The site on RimM, a ribosome maturation factor from Bacillus anthracis, posed a problem of mixed chemistry. Nonpolar side chains on its strands lay beside loops carrying carboxylates, amides and backbone polar groups. Covering a nonpolar surface releases water favorably, but burying a polar group is costly without a hydrogen-bond partner. The structures and outcomes described here are unverified predictions, computed rather than measured.

Target sequence: MTKWFNVGKIVNTHGVKGEIRVVSRTDFPEERYKVGNTLYISNEKGGEPFPVKITSHRQHKTFDLLTFEGYGNVNEVEQFKGSLLKVPEDQLGELAEGEYYYHEIIGCNVVTEEGEALGTIKEVLSPGANDVWVIKRPKGQDLLIPYIDDVVLQVNIENKLVTIHVTEGLL

Starting binder: RRVSEAALRPQRLRKGILAVFEAELEYGGDRISPETKRKLEQMIERYRELIERAERLMRAAERQ

The two are predicted to dock like this:
């Protein structure tokens, strides 16, 4: 059974020559979006992902802009709006320093600097440059934690432990 | 002296946090559950209020 990993979401088209706007769901966009790589398009509701081959990649503001072989105009790519970009597990490579796969982050316990347990990470949201981690608490509403250096102080994947700095407004 | 660096650093952090949440709301699409979307909107409003309050306090200090 192939295990699939989300590496981005197609949020809109860009121009008329087949570029699409992607919000990254990966910590490794330069690796995942490399020209010549194969990504897989899937809608959120299921179905087998189907392959597309990247022919160009550039960054534009908060987006990654991609084109795919065989999809050279806006009419051919408009159908992909709202779809996910995925890779199979066997495409996952060795991580660079300080980078984590989403499956390693989900399930980690979150504590404050003082050691107070807040909950566990249930979901990772990635709008581009920085993730937002969604924390399930034993009681109360989910917490949203931005993955930035001033807030996320330590990530220990081996112990499934994330330590955060609680600033005003965060909780 | 107009505004101290100590006052500016917390405000930069608030704005950074706000920008992250705003980007997620704008570009997250239909994948964001209604519950998570509502929490994002709540956090965005909270950080906008915190930023405005801090700006009012800094302006008041400058009048001295």
């Amino acid at each position: 059974m192939t295990k699939w990993f989300n590496v981005g979401k197609i949020v809109n088209t860009h121009g008329v020559k087949g570029e699409i706007r992607v919000v990254s769901r990966t910590d490794f966009p330069e690796e995942r979006y490399k020209v010549g790589n194969t990504l897989y398009i899937s809608n959120e509701k299921g179905g087998e992902p189907f392959p597309v081959k990247i022919t160009s990649h550039r960054q534009h503001k908060t987006f990654d802009l991609l084109t795919f072989e065989g999809y050279g105009n806006v009419n051919e790519v408009e159908q992909f709006k709202g779809s996910l970009l995925k890779v199979p597990e066997d495409q996952l490579g060795e991580l660079a320093e300080g980078e984590y796969y989403y499956h390693e982050i989900i399930g980690c316990n979150v504590v404050t600097e003082e050691g107070e347990a807040l909950g566990t990470i249930k979901e990772v949201l990635s709008p581009g440059a920085n993730d937002v981690w969604v924390i399930k608490r034993p009681k109360g509403q989910d917490l949203l934690i931005p993955y930035i250096d001033d807030v996320v102080l330590q990530v220990n994947i081996e112990n499934k432990l994330v330590t955060i700095h609680v600033t005003e407004g965060l909780l | 002296r107009r505004v101290s660096e100590a006052a500016l650093r917390p405000q930069r952090l608030r704005k950074g946090i706000l920008a992250v949440f705003e980007a997620e709301l704008e570009y997250g699409g239909d994948r964001i559950s209604p519950e998570t979307k509502r929490k994002l909107e709540q956090m965005i409003e909270r950080y906008r209020e915190l930023i405005e309050r801090a700006e009012r306090l800094m302006r008041a200090a400058e009048r001295q």

This 64-residue minibinder met the target with two helices and served as the first working design. Each trial applied a set of edits to the working design and was judged against it.

## Trial 1

The edits were E24→N, Q42→M and L50→V. On the binder's first helix, E24 had lain against target L125 and P127 and hydrogen-bonded to the S126 backbone. On the second, Q42 had grazed target Q141 and L50 had rested on target E168.

Under these edits, predicted binding was about the same, and they were dropped. N24 touched target P127 and V132 and bonded to the N130 backbone instead, apparently an even trade. M42 and V50 kept the old contacts.

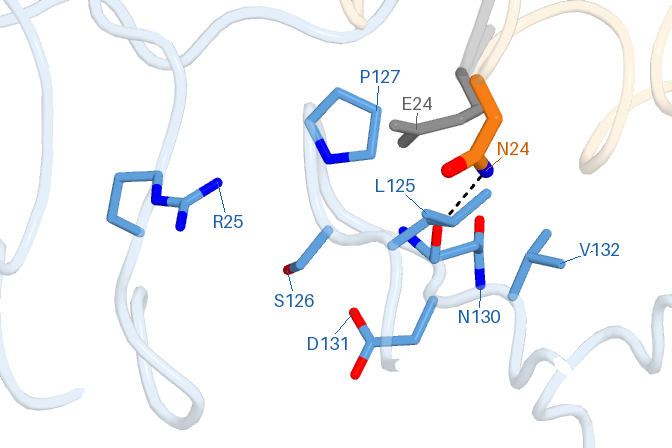
E24→N beside target L125, S126, P127, N130 and V132, with the old side chain gray, the new one orange and target residues blue. In every panel, a dashed line is a polar contact in that particular model; only those that persist from model to model count as bonds in the text.

## Trial 2

This trial combined R14→E, K39→R and L50→Y. Binder R14 had formed a salt bridge with target E168, which L50 also touched, and K39 had lain on target L144.

The resulting complex was likely looser, so the working design stood. R39 added hydrogen bonds to target Q141 and the D142 backbone, and Y50 stayed on E168. Binder E14 lost the salt bridge and put an acid near an acid, which may have outweighed those gains.

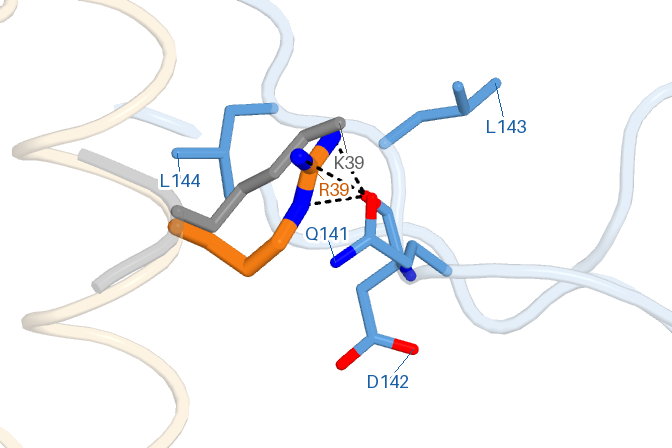
K39→R beside target Q141, D142 and L144.

## Trial 3

The edits R14→V, E24→L and L40→M replaced the binder's salt bridge to target E168, its glutamate over target L125 and P127, and a leucine against target L144.

The variant was thought far less able to bind and was discarded. It had no reliable modelled position on the target, so contacts could not show which edit was responsible.

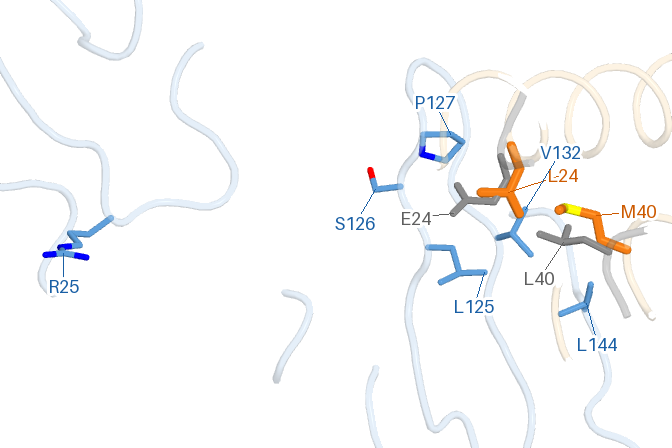
E24→L and L40→M near target L125, P127, V132 and L144.

## Trial 4

Next came R31→E, R46→N and L50→N. Binder R31 had paired with target E44 while sitting near K9 and R25. Binder R46 had hydrogen-bonded to the backbone of target G169 and L171, and L50 had touched target E168.

Adding these edits was expected to weaken binding, and none was kept. E31 and N46 made no lasting contact, and N50 only brushed target G169. The shorter replacements for the arginines probably could not reach the old partners.

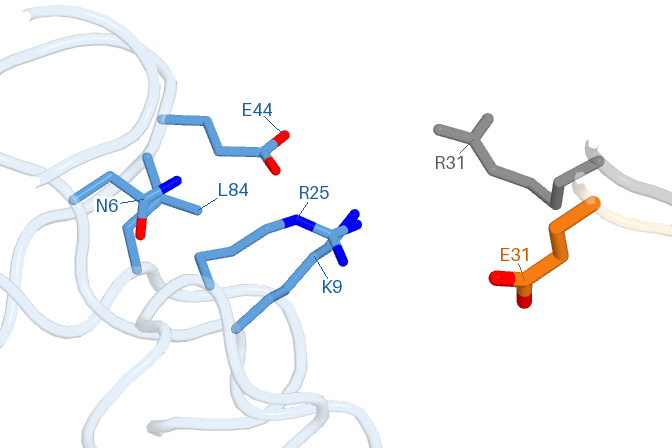
R31→E near target K9, R25 and E44.

## Trial 5

E24→V and Y47→F removed two polar groups. Binder E24 had bonded to the target S126 backbone. Binder Y47, on the second helix, had rested on target G169 and bonded to the backbone of E168 and L170.

The substitutions enhanced predicted affinity, and both entered the working design. V24 nestled among target L125, P127, N130, D131 and V132, while F47 lay against G169 and L170. Closer nonpolar contact plausibly repaid the lost hydrogen bonds, though neither edit was tested alone. Binder R14 also lost its salt bridge, which suggested that it was dispensable.

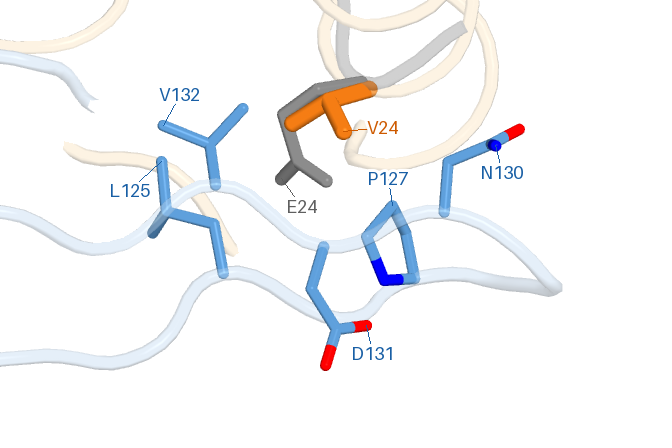
E24→V among target L125, P127, N130, D131 and V132, with the earlier binder superposed on the variant's pose.

## Trial 6

The edits were I32→Y, T36→I and K39→L. Binder I32, in the loop between the helices, had grazed target L125. On the second helix, T36 had skimmed target E123, L125 and L144, and K39 now bonded to target Q141 while touching L144.

The computed effect on binding was an improvement, and all three were carried forward. Y32 settled on target L125, I36 on L125 and V134, and L39 on Q141, D142 and L144. Together they probably covered the nonpolar strand surface more completely.

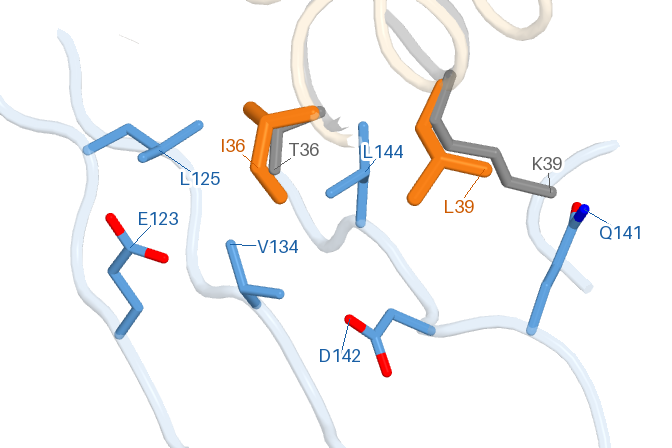
K39→L and T36→I beside target L125, V134, Q141, D142 and L144.

## Trial 7

This trial made V3→P, P10→Q and F21→Y. Neither binder V3, in the opening loop, nor P10, on the first helix, had held any contact. F21 had lain across target V132, L144 and P146.

With these edits, modelled binding was better, and they joined the working design. Y21 kept those contacts and added a hydrogen bond to the target L144 backbone, Q10 bonded to target T167, and P3 stayed clear. Gaining polar partners without giving up the ring's packing was the likely benefit.

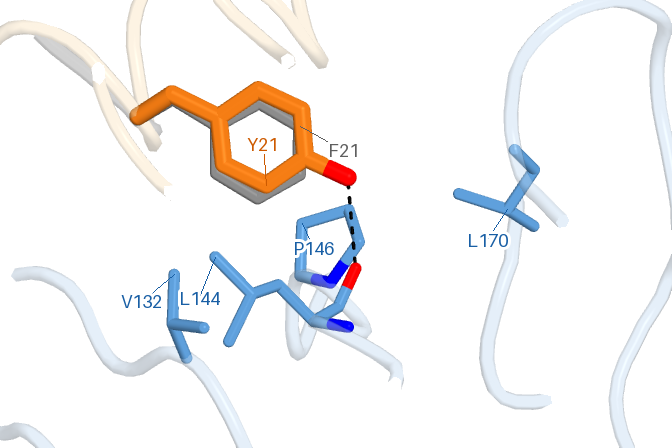
F21→Y beside target V132, L144 and P146, with the earlier binder superposed on the variant's pose.

## Trial 8

V20→T and Q42→E altered a binder valine resting on target P146 and a glutamine just reaching target Q141.

The complex was likely about as tight as before, and the edits were left out. T20, similar in shape to valine, still met target P146, and E42 remained peripheral. Binder M43 slipped off target L144 at no evident cost.

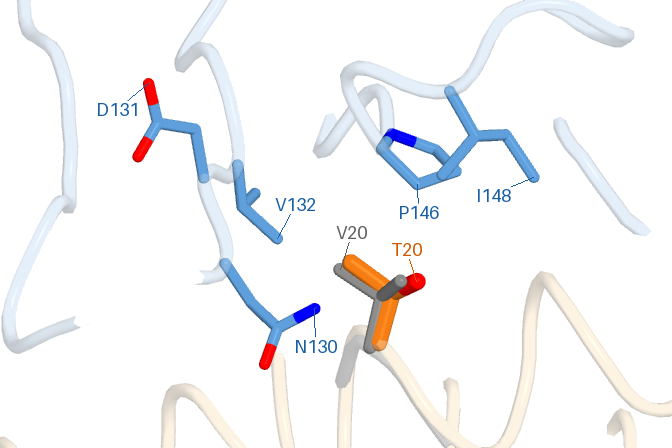
V20→T near target V132, P146 and I148.

## Trial 9

The edits were V24→R and Y32→S. Binder V24 had occupied the patch running from target L125 to V132, and Y32 had also covered L125.

This variant was predicted to be less able to bind and was set aside. R24 retained only target L125 and V132, S32 left L125, and binder Y21 lost target V132. A long charged side chain and a small polar one probably covered this region poorly.

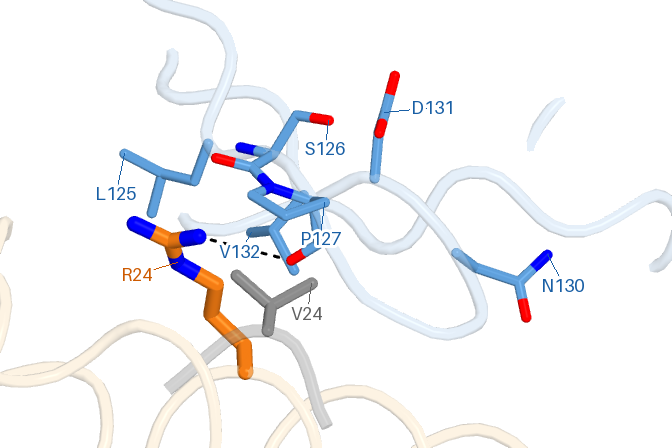
V24→R beside target L125, P127, N130 and V132.

## Trial 10

L13→R, Y32→H and L50→Q came together. Binder L13 had lain against target D150 and T167, Y32 against target L125, and L50 against target E168.

Adding them was expected to make binding much weaker, so the working design stayed. R13 touched target D150 without forming a salt bridge, H32 scarcely reached L125, and binder Q10 lost its bond to target T167. A new hydrogen bond from Q50 to the target E168 backbone apparently could not offset the scattered losses.

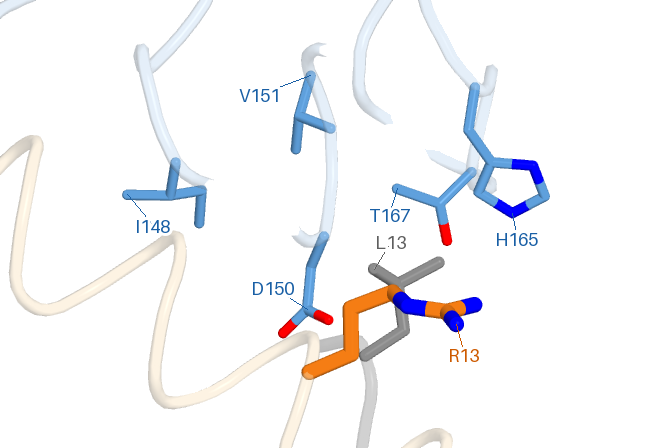
L13→R near target D150, V151 and T167.

## Trial 11

I36→F and F47→K both changed the second helix. Binder I36 had sat on target L125 and V134, and F47 on target G169 and L170.

The substitutions sharply reduced predicted affinity and were dropped. No dependable binding pose emerged. A ring might have crowded position 36, or lysine might have brought a charge onto nonpolar surface, but the two possibilities could not be separated.

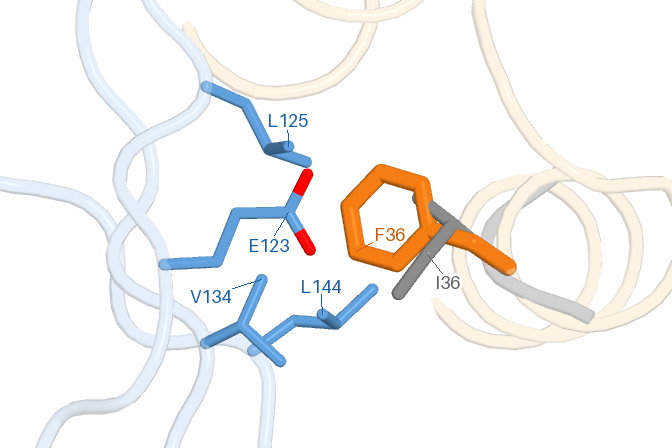
I36→F near target L125, V134 and L144, with the variant superposed on the earlier design's pose.

## Trial 12

The edits were D30→R and L39→M. Binder D30, ending the first helix, had made a backbone-to-backbone hydrogen bond with target T62. L39 had touched target Q141, D142 and L144.

The modelled effect on binding was roughly neutral, and neither edit was retained. R30 only grazed target T62, and binder I36 lost target V134. M39 kept target D142 and L144, suggesting that another flexible nonpolar side chain could serve there.

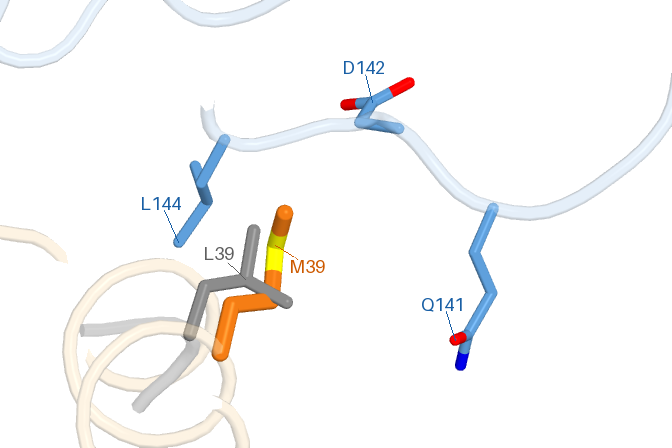
L39→M beside target Q141, D142 and L144.

## Trial 13

D30→N, Q42→R and L50→I changed the binder residues that bonded to target T62, skimmed Q141 and rested on E168, respectively.

Under this combination, predicted binding was essentially unaffected, and the working design was left alone. I50 kept its contact and R42 stayed marginal. N30 lost target T62, again suggesting that this backbone bond mattered little.

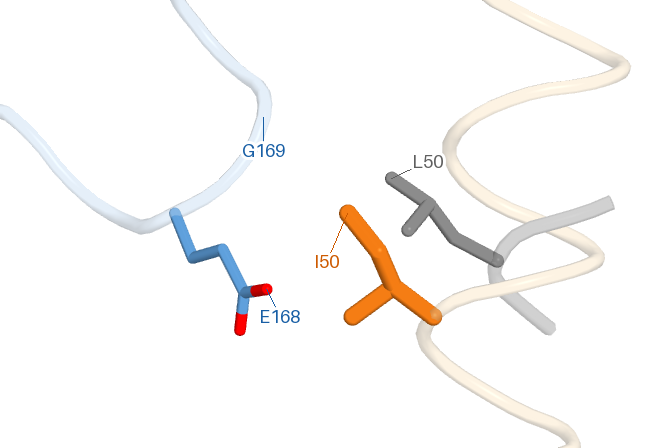
L50→I beside target E168 and G169.

## Trial 14

This trial paired G29→D with the reversion F47→Y. Binder G29 had just touched target T62, and F47 had covered target G169 and L170.

The complex was likely looser, and both edits were discarded. Y47 regained its backbone hydrogen bonds and binder R14 its salt bridge, but the ring no longer lay against target L170. Packing there may have been worth more than those bonds, although D29, which made no lasting contact, could also have hurt by replacing a flexible glycine.

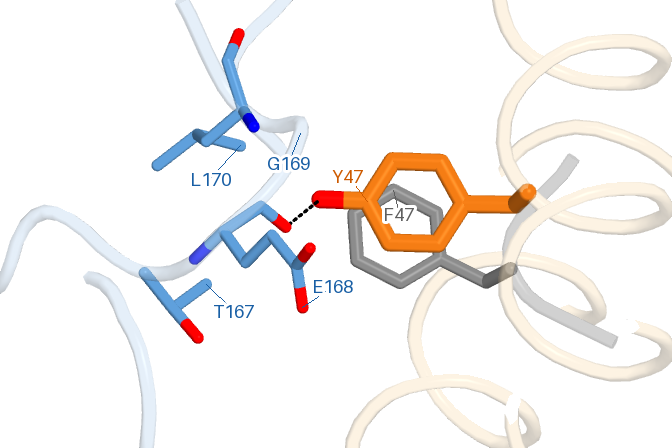
F47→Y beside target E168, G169 and L170.

## Trial 15

The edits were Q10→D, D30→L and L50→S. Binder Q10 had bonded to target T167, D30 had bonded to the target T62 backbone, and L50 had touched target E168.

The variant was thought less able to bind and was not kept. All three positions lost contact, and binder R53 lost a salt bridge with target E168. Since losing T62 had been tolerated before, the losses around target T167 and E168 seemed the likelier cause.

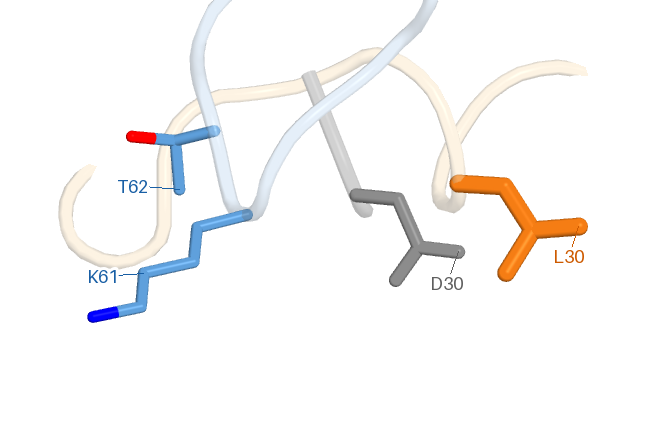
D30→L near target K61 and T62.

## Trial 16

A23→E, G28→T and L39→F enlarged three binder residues. A23 had grazed target P127 and N130, G28 had grazed P127, and L39 had lain on target Q141, D142 and L144.

Adding these edits was predicted to weaken binding greatly, and they were dropped. E23 bonded to target N130, T28 met P127, and F39 kept leucine's partners, while binder V24 lost N130 and M43 lost L144. The contacts did not explain so large a decline, though crowding was possible.

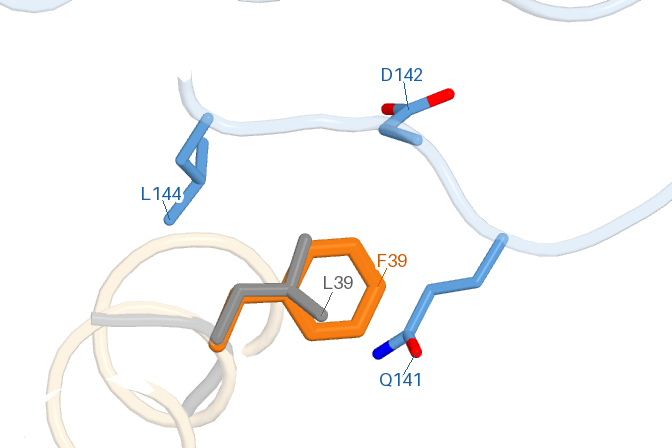
L39→F beside target Q141, D142 and L144.

## Trial 17

V24→E and Y32→I restored two starting residues. Binder V24 had contacted target L125, P127, N130, D131 and V132, and Y32 had rested on L125.

The substitutions reduced computed affinity, so the working design stood. E24 recovered its bond to the target S126 backbone but lacked N130 and D131, and I32 made no lasting contact. As in trial 9, thinner coverage of this region was a plausible cause, with the two positions again changed together.

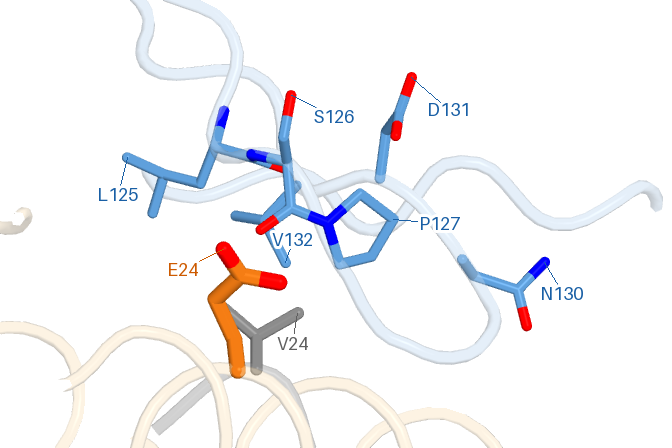
V24→E beside target L125, S126, P127 and V132.

## Trial 18

The edits were Y21→R, L39→E and L40→K. All three binder residues had touched target L144, with Y21 also bonding to its backbone and contacting V132 and P146.

The predicted effect on binding was a large reduction, and the edits were discarded. The model found no trustworthy pose. Surrounding a nonpolar target residue with charges probably disrupted the center of the interface.

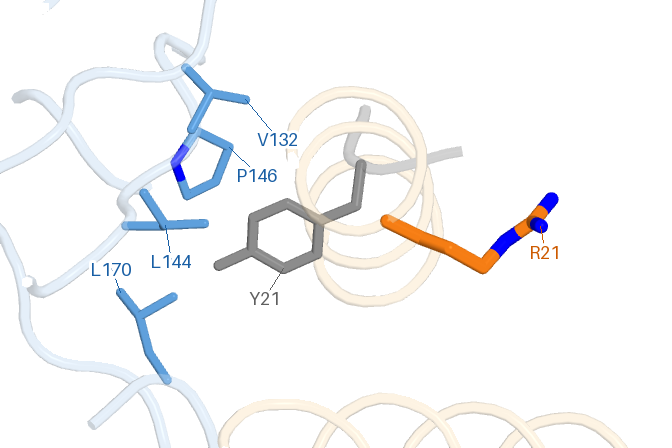
Y21→R near target V132, L144 and P146.

## Trial 19

Q10→M and V20→L changed the first helix, where binder Q10 had bonded to target T167 and V20 had rested on target P146.

With these edits, modelled binding was worse, and neither was kept. M10 could not replace the hydrogen bond. L20 reached target N130 and V132 as well as P146, but binder I17, Y21 and V24 lost target V151, P146 and N130, respectively. The larger side chain may have displaced its neighbors.

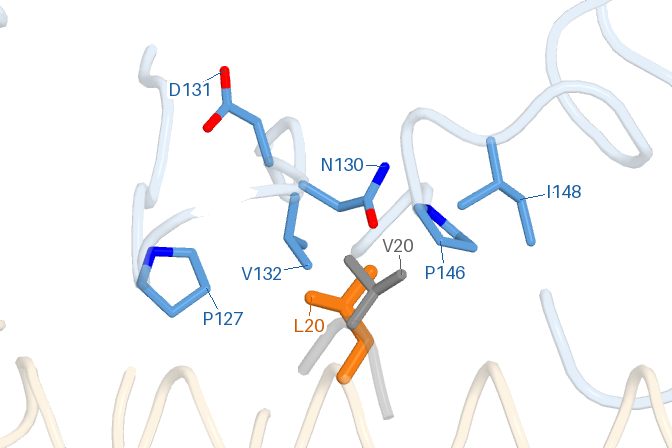
V20→L beside target N130, V132 and P146.

## The final design

The best design came from trial 7 and carried V3→P, P10→Q, F21→Y, E24→V, I32→Y, T36→I, K39→L and Y47→F. It was predicted to bind far better than the starting binder, with a confidently modelled interface.

Final binder: RRPSEAALRQQRLRKGILAVYEAVLEYGGDRYSPEIKRLLEQMIERFRELIERAERLMRAAERQ

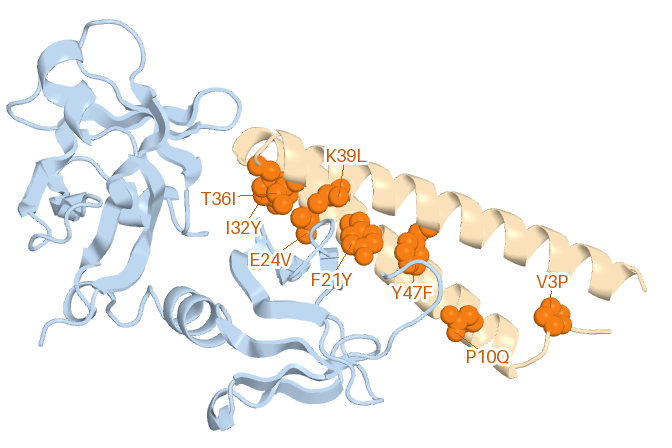
The whole final complex, with the target pale blue, the binder pale orange and the side chains that differ from the start as orange spheres.

## What the target wanted

The predictions favored nonpolar coverage of target L125, V132, V134, L144 and P146. On the binder, that meant compact valine at 24, tyrosine at 32, isoleucine at 36, leucine or methionine at 39, and leucine at 40. Tyrosine at 21 combined packing with a backbone hydrogen bond, beside I17 and a small branched residue at 20.

Around target T167 to L170, the favored binder had glutamine at 10, leucine at 13, methionine at 43, arginine at 46, phenylalanine at 47 and an aliphatic residue at 50, with R53 pairing with target E168. Binder position 42 tolerated varied chemistry, and position 30 accepted arginine or asparagine.

The predictions disfavored sets of edits that put charges at binder positions 13, 21, 24, 39, 40 or 47, or added bulk at 20, 23 or 28, or placed phenylalanine at 36 or 39. Because edits always came in groups, each individual preference remained an inference. Across the trials, extra hydrogen bonds looked most useful when the surrounding packing was preserved.